Mutational analysis of an antibody Fv designed against a DUF6922 domain-containing protein

Target, a DUF6922 domain-containing protein from the Microgenomates group: MALPKFLQPCLASYNLGQLNIKRDKILIITSVLNQGGYRTLKWLTKTYGQKEIKSVVRNPVRGMWYEWILKYWLKIFGAKLPNQIYQKAIIKL

Starting Fv: VH: QVQLVQSGAEVKKPGASVKVSCKASGYTSILVPIHWVRQAPGQGLEWMGEIHPLLGVTNYNEKFNTRVTMTRDTSTSTVYMELSSLRSEDTAVYYCVLRQYTLYGPVSAYWGQGTTVTVSS VL: DIQLTQSPSFLSASVGDRVTITCSASTSIEGVEWYQQKPGKAPKLLIYTTSNLQSGVPSRFSGSGSGTEFTLTISSLQPEDFATYYCHQDLQFPVTFGQGTKLEIK

This is the structural model for those sequences.
Amino acid sequence: MALPKFLQPCLASYNLGQLNIKRDKILIITSVLNQGGYRTLKWLTKTYGQKEIKSVVRNPVRGMWYEWILKYWLKIFGAKLPNQIYQKAIIKL
Amino acid sequence: QVQLVQSGAEVKKPGASVKVSCKASGYTSILVPIHWVRQAPGQGLEWMGEIHPLLGVTNYNEKFNTRVTMTRDTSTSTVYMELSSLRSEDTAVYYCVLRQYTLYGPVSAYWGQGTTVTVSS
Amino acid sequence: DIQLTQSPSFLSASVGDRVTITCSASTSIEGVEWYQQKPGKAPKLLIYTTSNLQSGVPSRFSGSGSGTEFTLTISSLQPEDFATYYCHQDLQFPVTFGQGTKLEIK
């Protein structure tokens, strides 16, 4: 299933046509949780399971997360991270 | 404009359950958990739990964890709080509260008008 | 669980007075919110993240603090400021409120 065009703003540096829902799920989930809105999150929940979304938050990709946004999603999912893993996930700058 | 509109007052007998609704509109962010907070007559504020209005993920205060259930209906933009095995000390005003986060942290709170639940024998 | 303890629980003051309400946390926390509540009304957020004024809140309200000690200050009380004030944190579960400070007219 092709990625809908309304995802493009939260995947700004990517060609949607080259992304795959299964292969690139960690990137897609991370991008929507960091930069998405109501419509994109609604799509995300229909496309992936809640366990998959939670797993991405609990195993955050290095250097891809805005700090307050990662704090928010960790709180929502009732999760805690070792400080070193948390700090490595935060976008520097 | 963010608005939270709650269901009307309830009178219940001990041992019954109550389900309070909160229709939340006027927000577009996904950084918006909805909390339930109660206030017994003459008492302070007590947090019961939270639910994410789109994901349905819940976090309950352990004090209520066996008696409280929070659910949502995304098609109507409504969240629900159900409290079971009611006691007279559950008599309170029940509020839903939308907290809004940004890149700079939590910055807003929007409160429903409150729902009075009276538990009397 | 993070306990928030407010001091004083009750305060009697006059219009024009400067008042300070304190909130002590049982462990170091990143910040608190302050709410104002009038009888029969839902609480109103005044201060977020310790010191930031919510839109529409008069500048006579201010917040400060860090670690375990936080304060709300009203520099010159107005008639509409007589209310109950709560400190609050929702950075860790369970979300907690202070027990409240009732500010009454002298």

The site is largely helical, with a hydrophobic surface that includes Tyr38, Leu41, Trp68, Ile69, Tyr72, Trp73, Ile76 and Phe77, and positive charges at Lys71 and Lys75. Numbering is sequential along each chain; binder residues carry the prefix VH or VL, and target residues carry none. All structures and binding effects described here come from prediction rather than measurement. Each variant is made from, and compared with, the current lead, initially the starting Fv.

(1) With VH Tyr101Met and VL Phe93Asp, the Fv is predicted to bind far worse. In CDR-H3, methionine still lies against Tyr72, while in CDR-L3, aspartate replaces packing against Lys75 with a salt bridge. The pose shifts, however, and CDR-H1 loses contacts with Gly37, Tyr38 and Leu41. Removing either aromatic ring could be responsible.

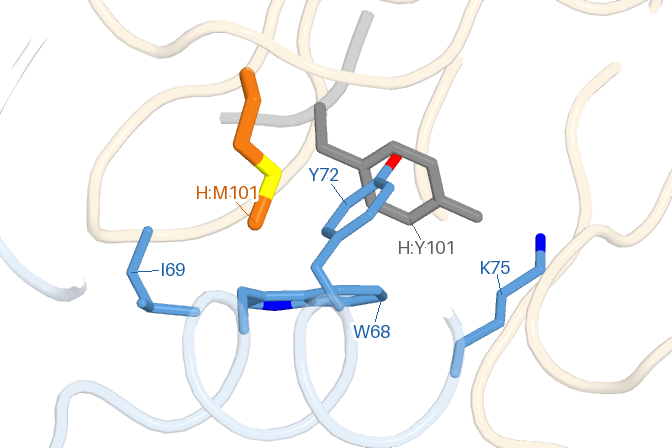
VH Tyr101Met, with the old side chain in gray, the new in orange, and target Trp68, Ile69, Tyr72 and Lys75 in blue. Each close-up shows one of several predicted models, with close polar atoms joined by dashes; the description keeps to bonds found in a majority of the models.

(2) Following VH Leu103Arg and VL Asp90Asn, the complex shows greatly improved predicted binding and becomes the current lead. Arginine rests against Trp68, whereas leucine met Tyr66 and Ile69. Asparagine keeps the backbone hydrogen bond to Lys75 and adds another hydrogen bond to it. That extra bond may help, but neither mutation can be credited separately.

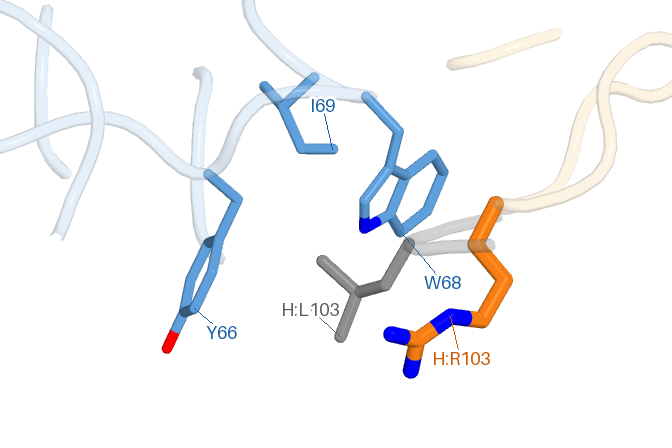
VH Leu103Arg beside target Tyr66, Trp68 and Ile69.

(3) For VH Glu50Leu, the prediction is sharply reduced binding. This CDR-H2 glutamate only grazes Lys75 and Ile76, and leucine grazes Ile76 alone. Elsewhere, contacts are gained with Ile76 and Trp68 and one is lost with Tyr38. These changes hardly explain the penalty, which may reflect a wholly nonpolar group placed near the charge of Lys75.

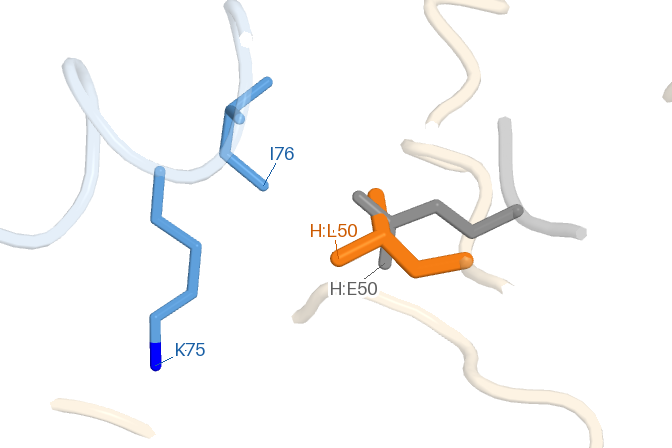
VH Glu50Leu beside target Lys75 and Ile76.

(4) As for VH Ile30Phe with VH Gly56Val, the modelled Fv ends up binding far worse. Isoleucine nestles among Leu33, Gly36, Gly37, Leu41 and Trp73 and makes a backbone hydrogen bond to Tyr72; phenylalanine merely skims the surface, perhaps because its ring is too bulky. Valine gains a backbone hydrogen bond to Gln50 as VH Leu55 loses one, and may share the blame.

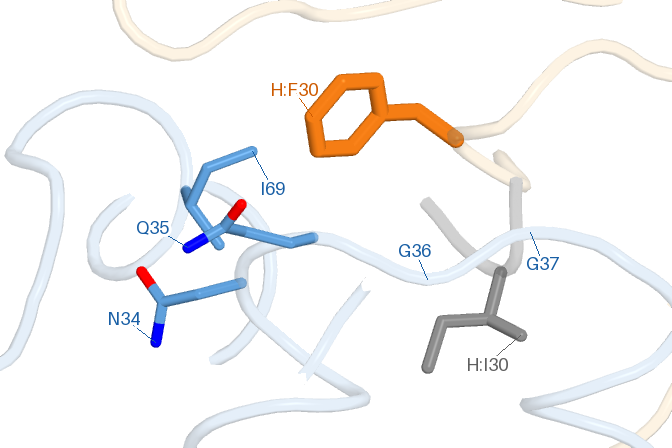
VH Ile30Phe near target Asn34, Gln35, Gly36, Gly37 and Ile69, with the old binder superposed on the new pose.

(5) Following VH Tyr101Phe, predicted binding is severely impaired. The ring keeps Tyr72 and reaches Trp68, but the hydrogen bond to Lys75 disappears, as do backbone hydrogen bonds from VH Val32 to Tyr72 and VH Leu55 to Gln50. Since only the hydroxyl is removed, it appears to help seat the wider interface.

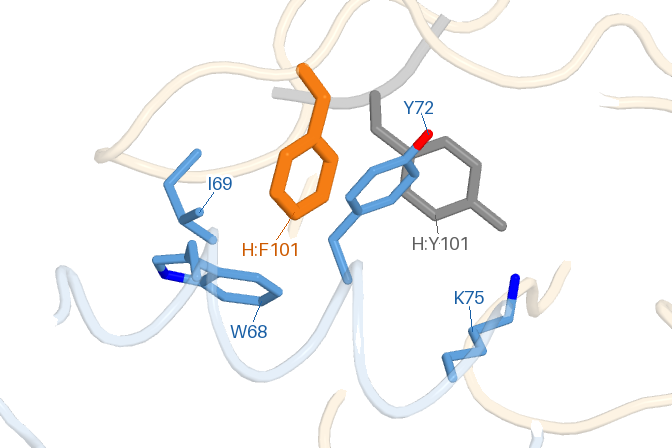
VH Tyr101Phe among target Trp68, Ile69, Tyr72 and Lys75.

(6) VH Pro33Ala is predicted to enhance binding and joins the current lead. Proline presses against Tyr72 and Ile76, which alanine scarcely reaches. VH His52 now meets Ile76, while VH Tyr27 leaves Tyr38. A smaller, less constrained residue may let the neighboring loops settle more favorably against the helix.

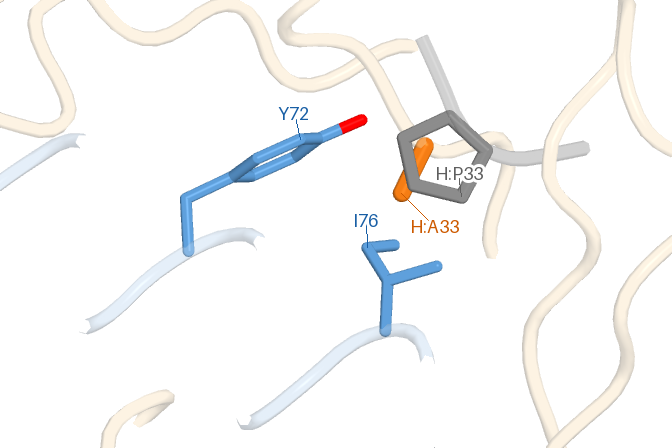
VH Pro33Ala beside target Tyr72 and Ile76.

(7) With VH Leu54Asn and VH Tyr101Phe, the Fv is expected to bind worse. Asparagine retains Tyr38 and Leu41, and phenylalanine retains Tyr72, so the contacts reveal little. An amide may suit that hydrophobic patch poorly, but the hydroxyl loss already seen in variant 5 could suffice.

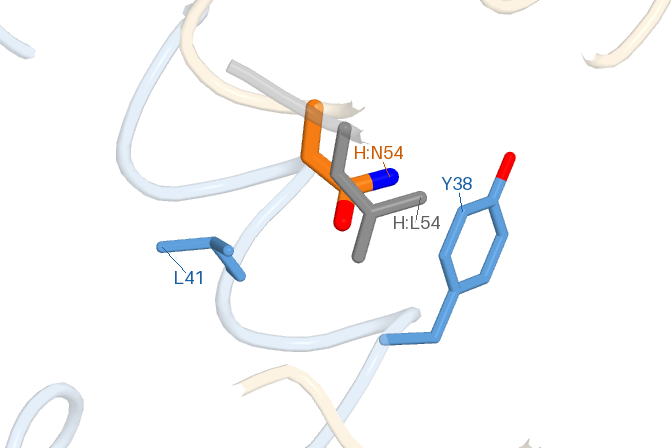
VH Leu54Asn beside target Tyr38 and Leu41.

(8) Following VH Leu55Tyr, the complex shows impaired computed binding. Leucine contacts Leu41 and Trp73, with a backbone hydrogen bond to Gln50. Tyrosine instead spreads across Thr45, Gln50, Ile53, Trp73 and Phe77, while VH Ile30 loses Gly36 and Trp73 and VH Leu31 loses Ile69. The larger ring seems to gain its reach at the expense of CDR-H1.

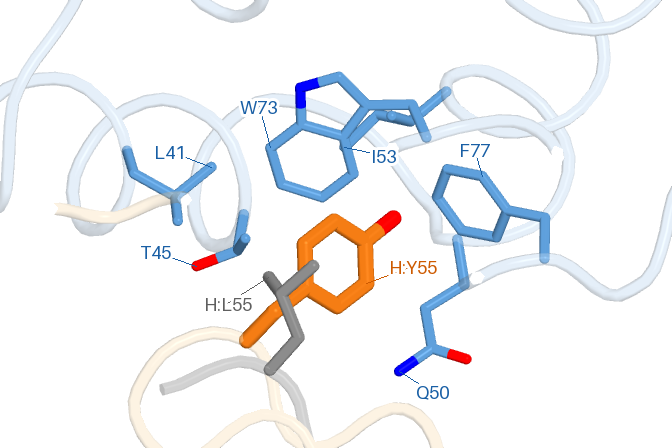
VH Leu55Tyr among target Leu41, Thr45, Gln50, Ile53, Trp73 and Phe77.

(9) For VH His35Tyr with VH Leu54Val, the prediction is reduced binding. Tyrosine, like histidine, only brushes Lys75, and valine preserves contact with Tyr38 and Leu41. Contacts are even gained with Thr45 and Lys75 elsewhere, leaving the decline unexplained. Valine may cover its patch less fully, or tyrosine may crowd its neighbors.

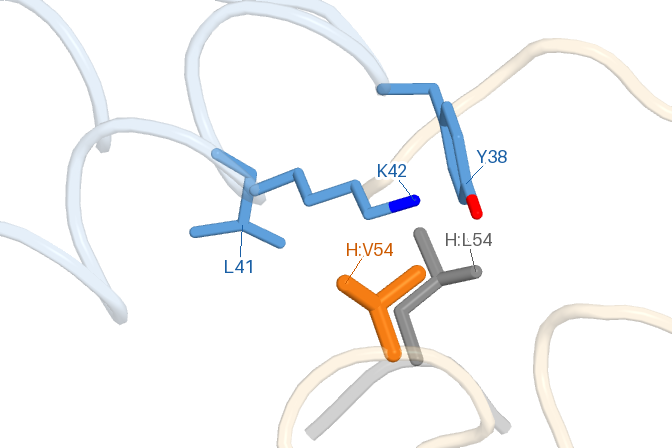
VH Leu54Val beside target Tyr38, Leu41 and Lys42.

(10) As for VH Arg103Ser, the Fv is predicted to bind about as well as before, so the current lead stands. In that lead, arginine hydrogen-bonds to Tyr66 and lies along Tyr66 and Ile69; serine meets Trp68 instead, with gains and losses elsewhere. The arginine contacts therefore appear replaceable.

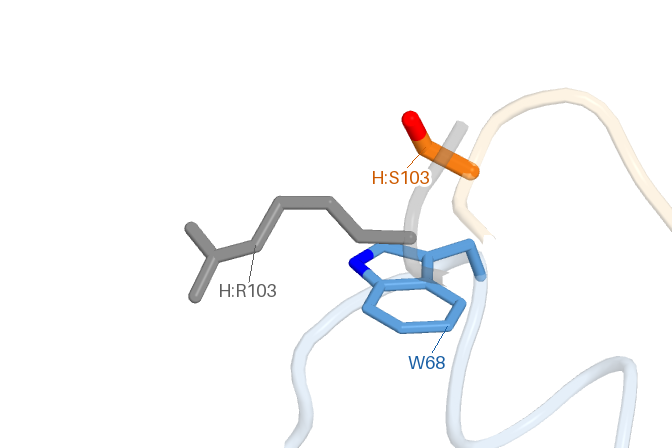
VH Arg103Ser near target Trp68, with the old binder superposed on the new pose.

(11) Following VH Leu31Val and VL Leu91Val, modelled binding is essentially unchanged, and neither is kept. The VH valine holds Tyr72 but exchanges Ile69 and Trp73 for Trp68, plausibly an even hydrophobic trade. The VL leucine only brushes Trp68 and Lys75, and its replacement only Lys75, so there is probably little to lose.

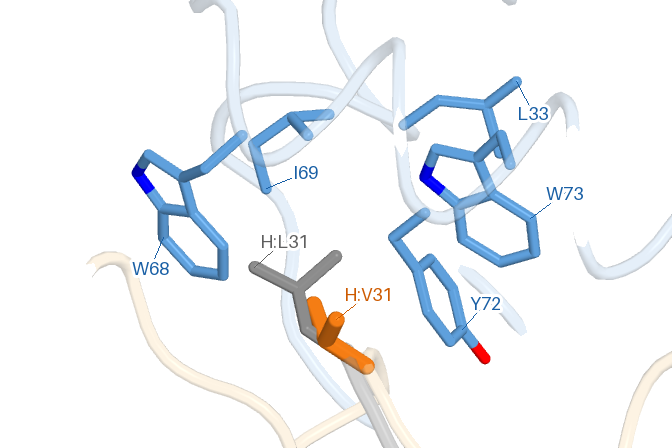
VH Leu31Val among target Leu33, Trp68, Ile69, Tyr72 and Trp73.

(12) VH Arg103Trp with VH Tyr104Val has little predicted effect on binding and is not carried forward. Tryptophan leaves Tyr66 and Ile69 for Trp68, as serine did, and valine gives up a marginal contact with Trp68. This part of CDR-H3 seems to accept very different side chains.

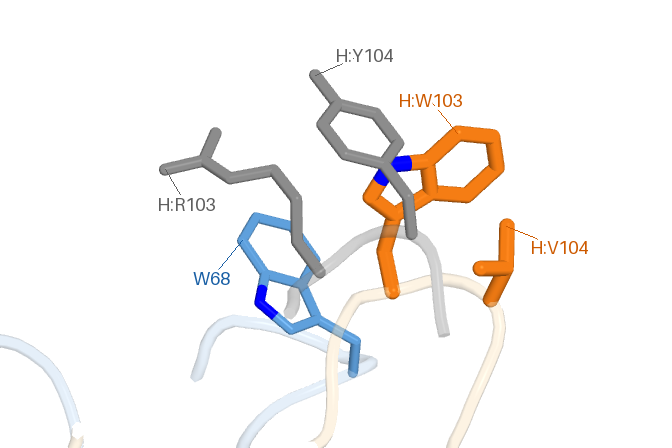
VH Arg103Trp and VH Tyr104Val near target Trp68, with the old binder superposed on the new pose.

(13) With VH Glu50Tyr, the Fv is expected to bind about as well as the current lead, which is retained. Glutamate forms a salt bridge with Lys75 in that lead; tyrosine instead hydrogen-bonds to the backbone of Lys75 and Ile76 and leans on Ile76. These bonds may supply compensation that leucine could not in variant 3.

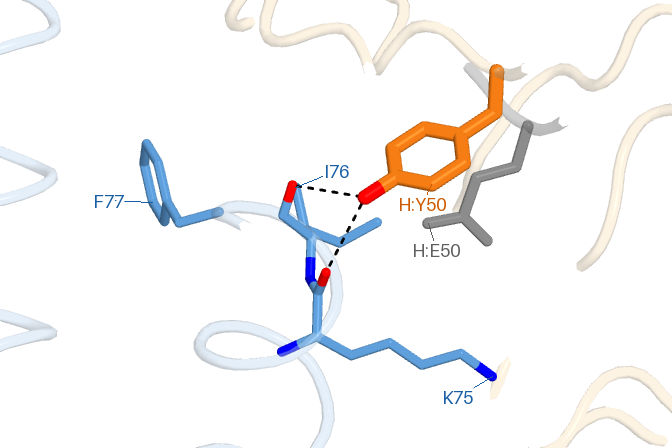
VH Glu50Tyr beside target Lys75, Ile76 and Phe77.

(14) Following VH Leu55Lys and VH Tyr104Ile, predicted binding is severely impaired. The complex cannot be modelled reliably, so the new contacts are unknown. A charge where leucine met Leu41 and Trp73 is a plausible cause, given that the tyrosine hardly reaches Trp68, but the mutations are not separated.

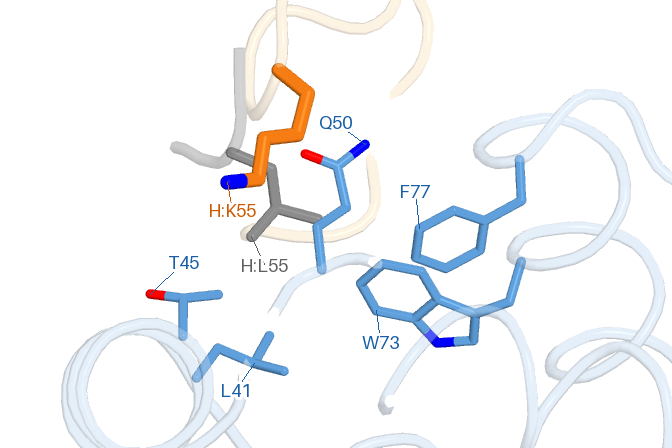
VH Leu55Lys with target Leu41, Thr45, Gln50, Trp73 and Phe77.

(15) For VH Leu31Val alone, the prediction is essentially unchanged binding, and leucine stays. Valine again keeps Tyr72 and swaps Ile69 and Trp73 for Trp68. This suggests that variant 11 does not conceal two opposing effects, and that either aliphatic side chain serves here.

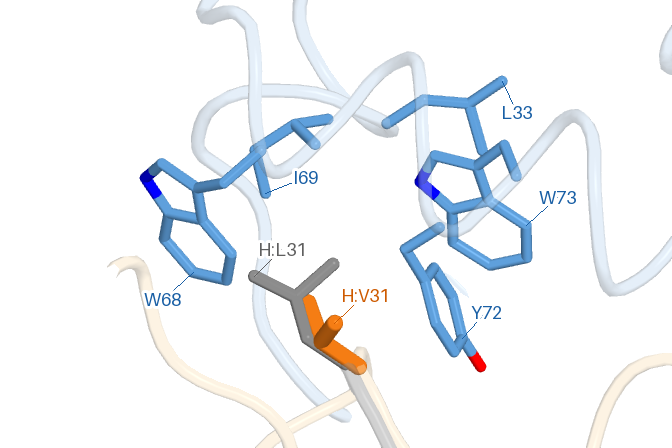
VH Leu31Val beside target Leu33, Trp68, Ile69, Tyr72 and Trp73.

(16) As for VH Thr102Tyr with VL Leu91Ile, computed binding ends up about the same, and neither is adopted. Tyrosine, like threonine, only skims Trp68, while isoleucine keeps a faint contact with Lys75 and drops that with Trp68. Both positions appear peripheral, and the contact changes elsewhere seem to balance.

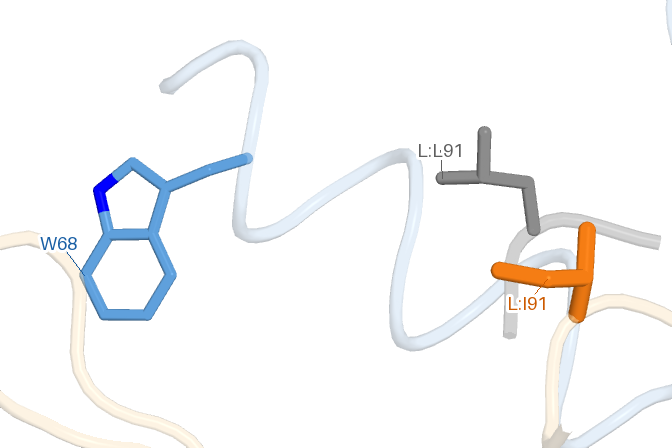
VL Leu91Ile near target Trp68.

The best design overall is variant 6, carrying VH Pro33Ala, VH Leu103Arg and VL Asp90Asn. Its interface is modelled with confidence, and it is predicted to bind far better than the starting Fv.

Final Fv: VH: QVQLVQSGAEVKKPGASVKVSCKASGYTSILVAIHWVRQAPGQGLEWMGEIHPLLGVTNYNEKFNTRVTMTRDTSTSTVYMELSSLRSEDTAVYYCVLRQYTRYGPVSAYWGQGTTVTVSS VL: DIQLTQSPSFLSASVGDRVTITCSASTSIEGVEWYQQKPGKAPKLLIYTTSNLQSGVPSRFSGSGSGTEFTLTISSLQPEDFATYYCHQNLQFPVTFGQGTKLEIK

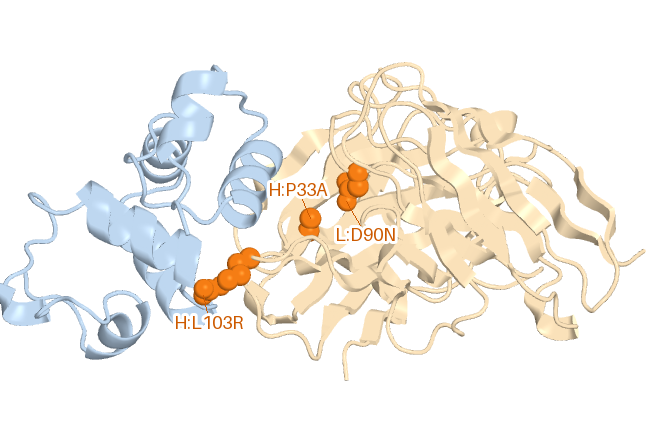
The whole final complex, with the target in pale blue, the binder in pale orange and side chains that differ from the start as orange spheres.

Against this target, the predictions favor medium-sized aliphatic side chains at VH 30, 31, 54 and 55, covering the surface formed by Tyr38, Leu41, Ile69, Tyr72 and Trp73. They also favor alanine over proline at VH 33, and tyrosine with its hydroxyl at VH 101. Tyr72 is central to the modelled interface, hydrogen-bonding with VH His52 and the CDR-H1 backbone. Around Lys75, polar partners are preferred: glutamate or tyrosine at VH 50, and probably asparagine at VL 90, although its contribution is never isolated.

VH 102 to 104 and VL 91 appear more permissive. The predictions argue against leucine at VH 50, tyrosine at VH 55 and phenylalanine at VH 101. Less certainly, because the evidence comes from paired mutations, they also disfavor an aromatic ring at VH 30, a smaller or polar residue at VH 54, and a positive charge at VH 55.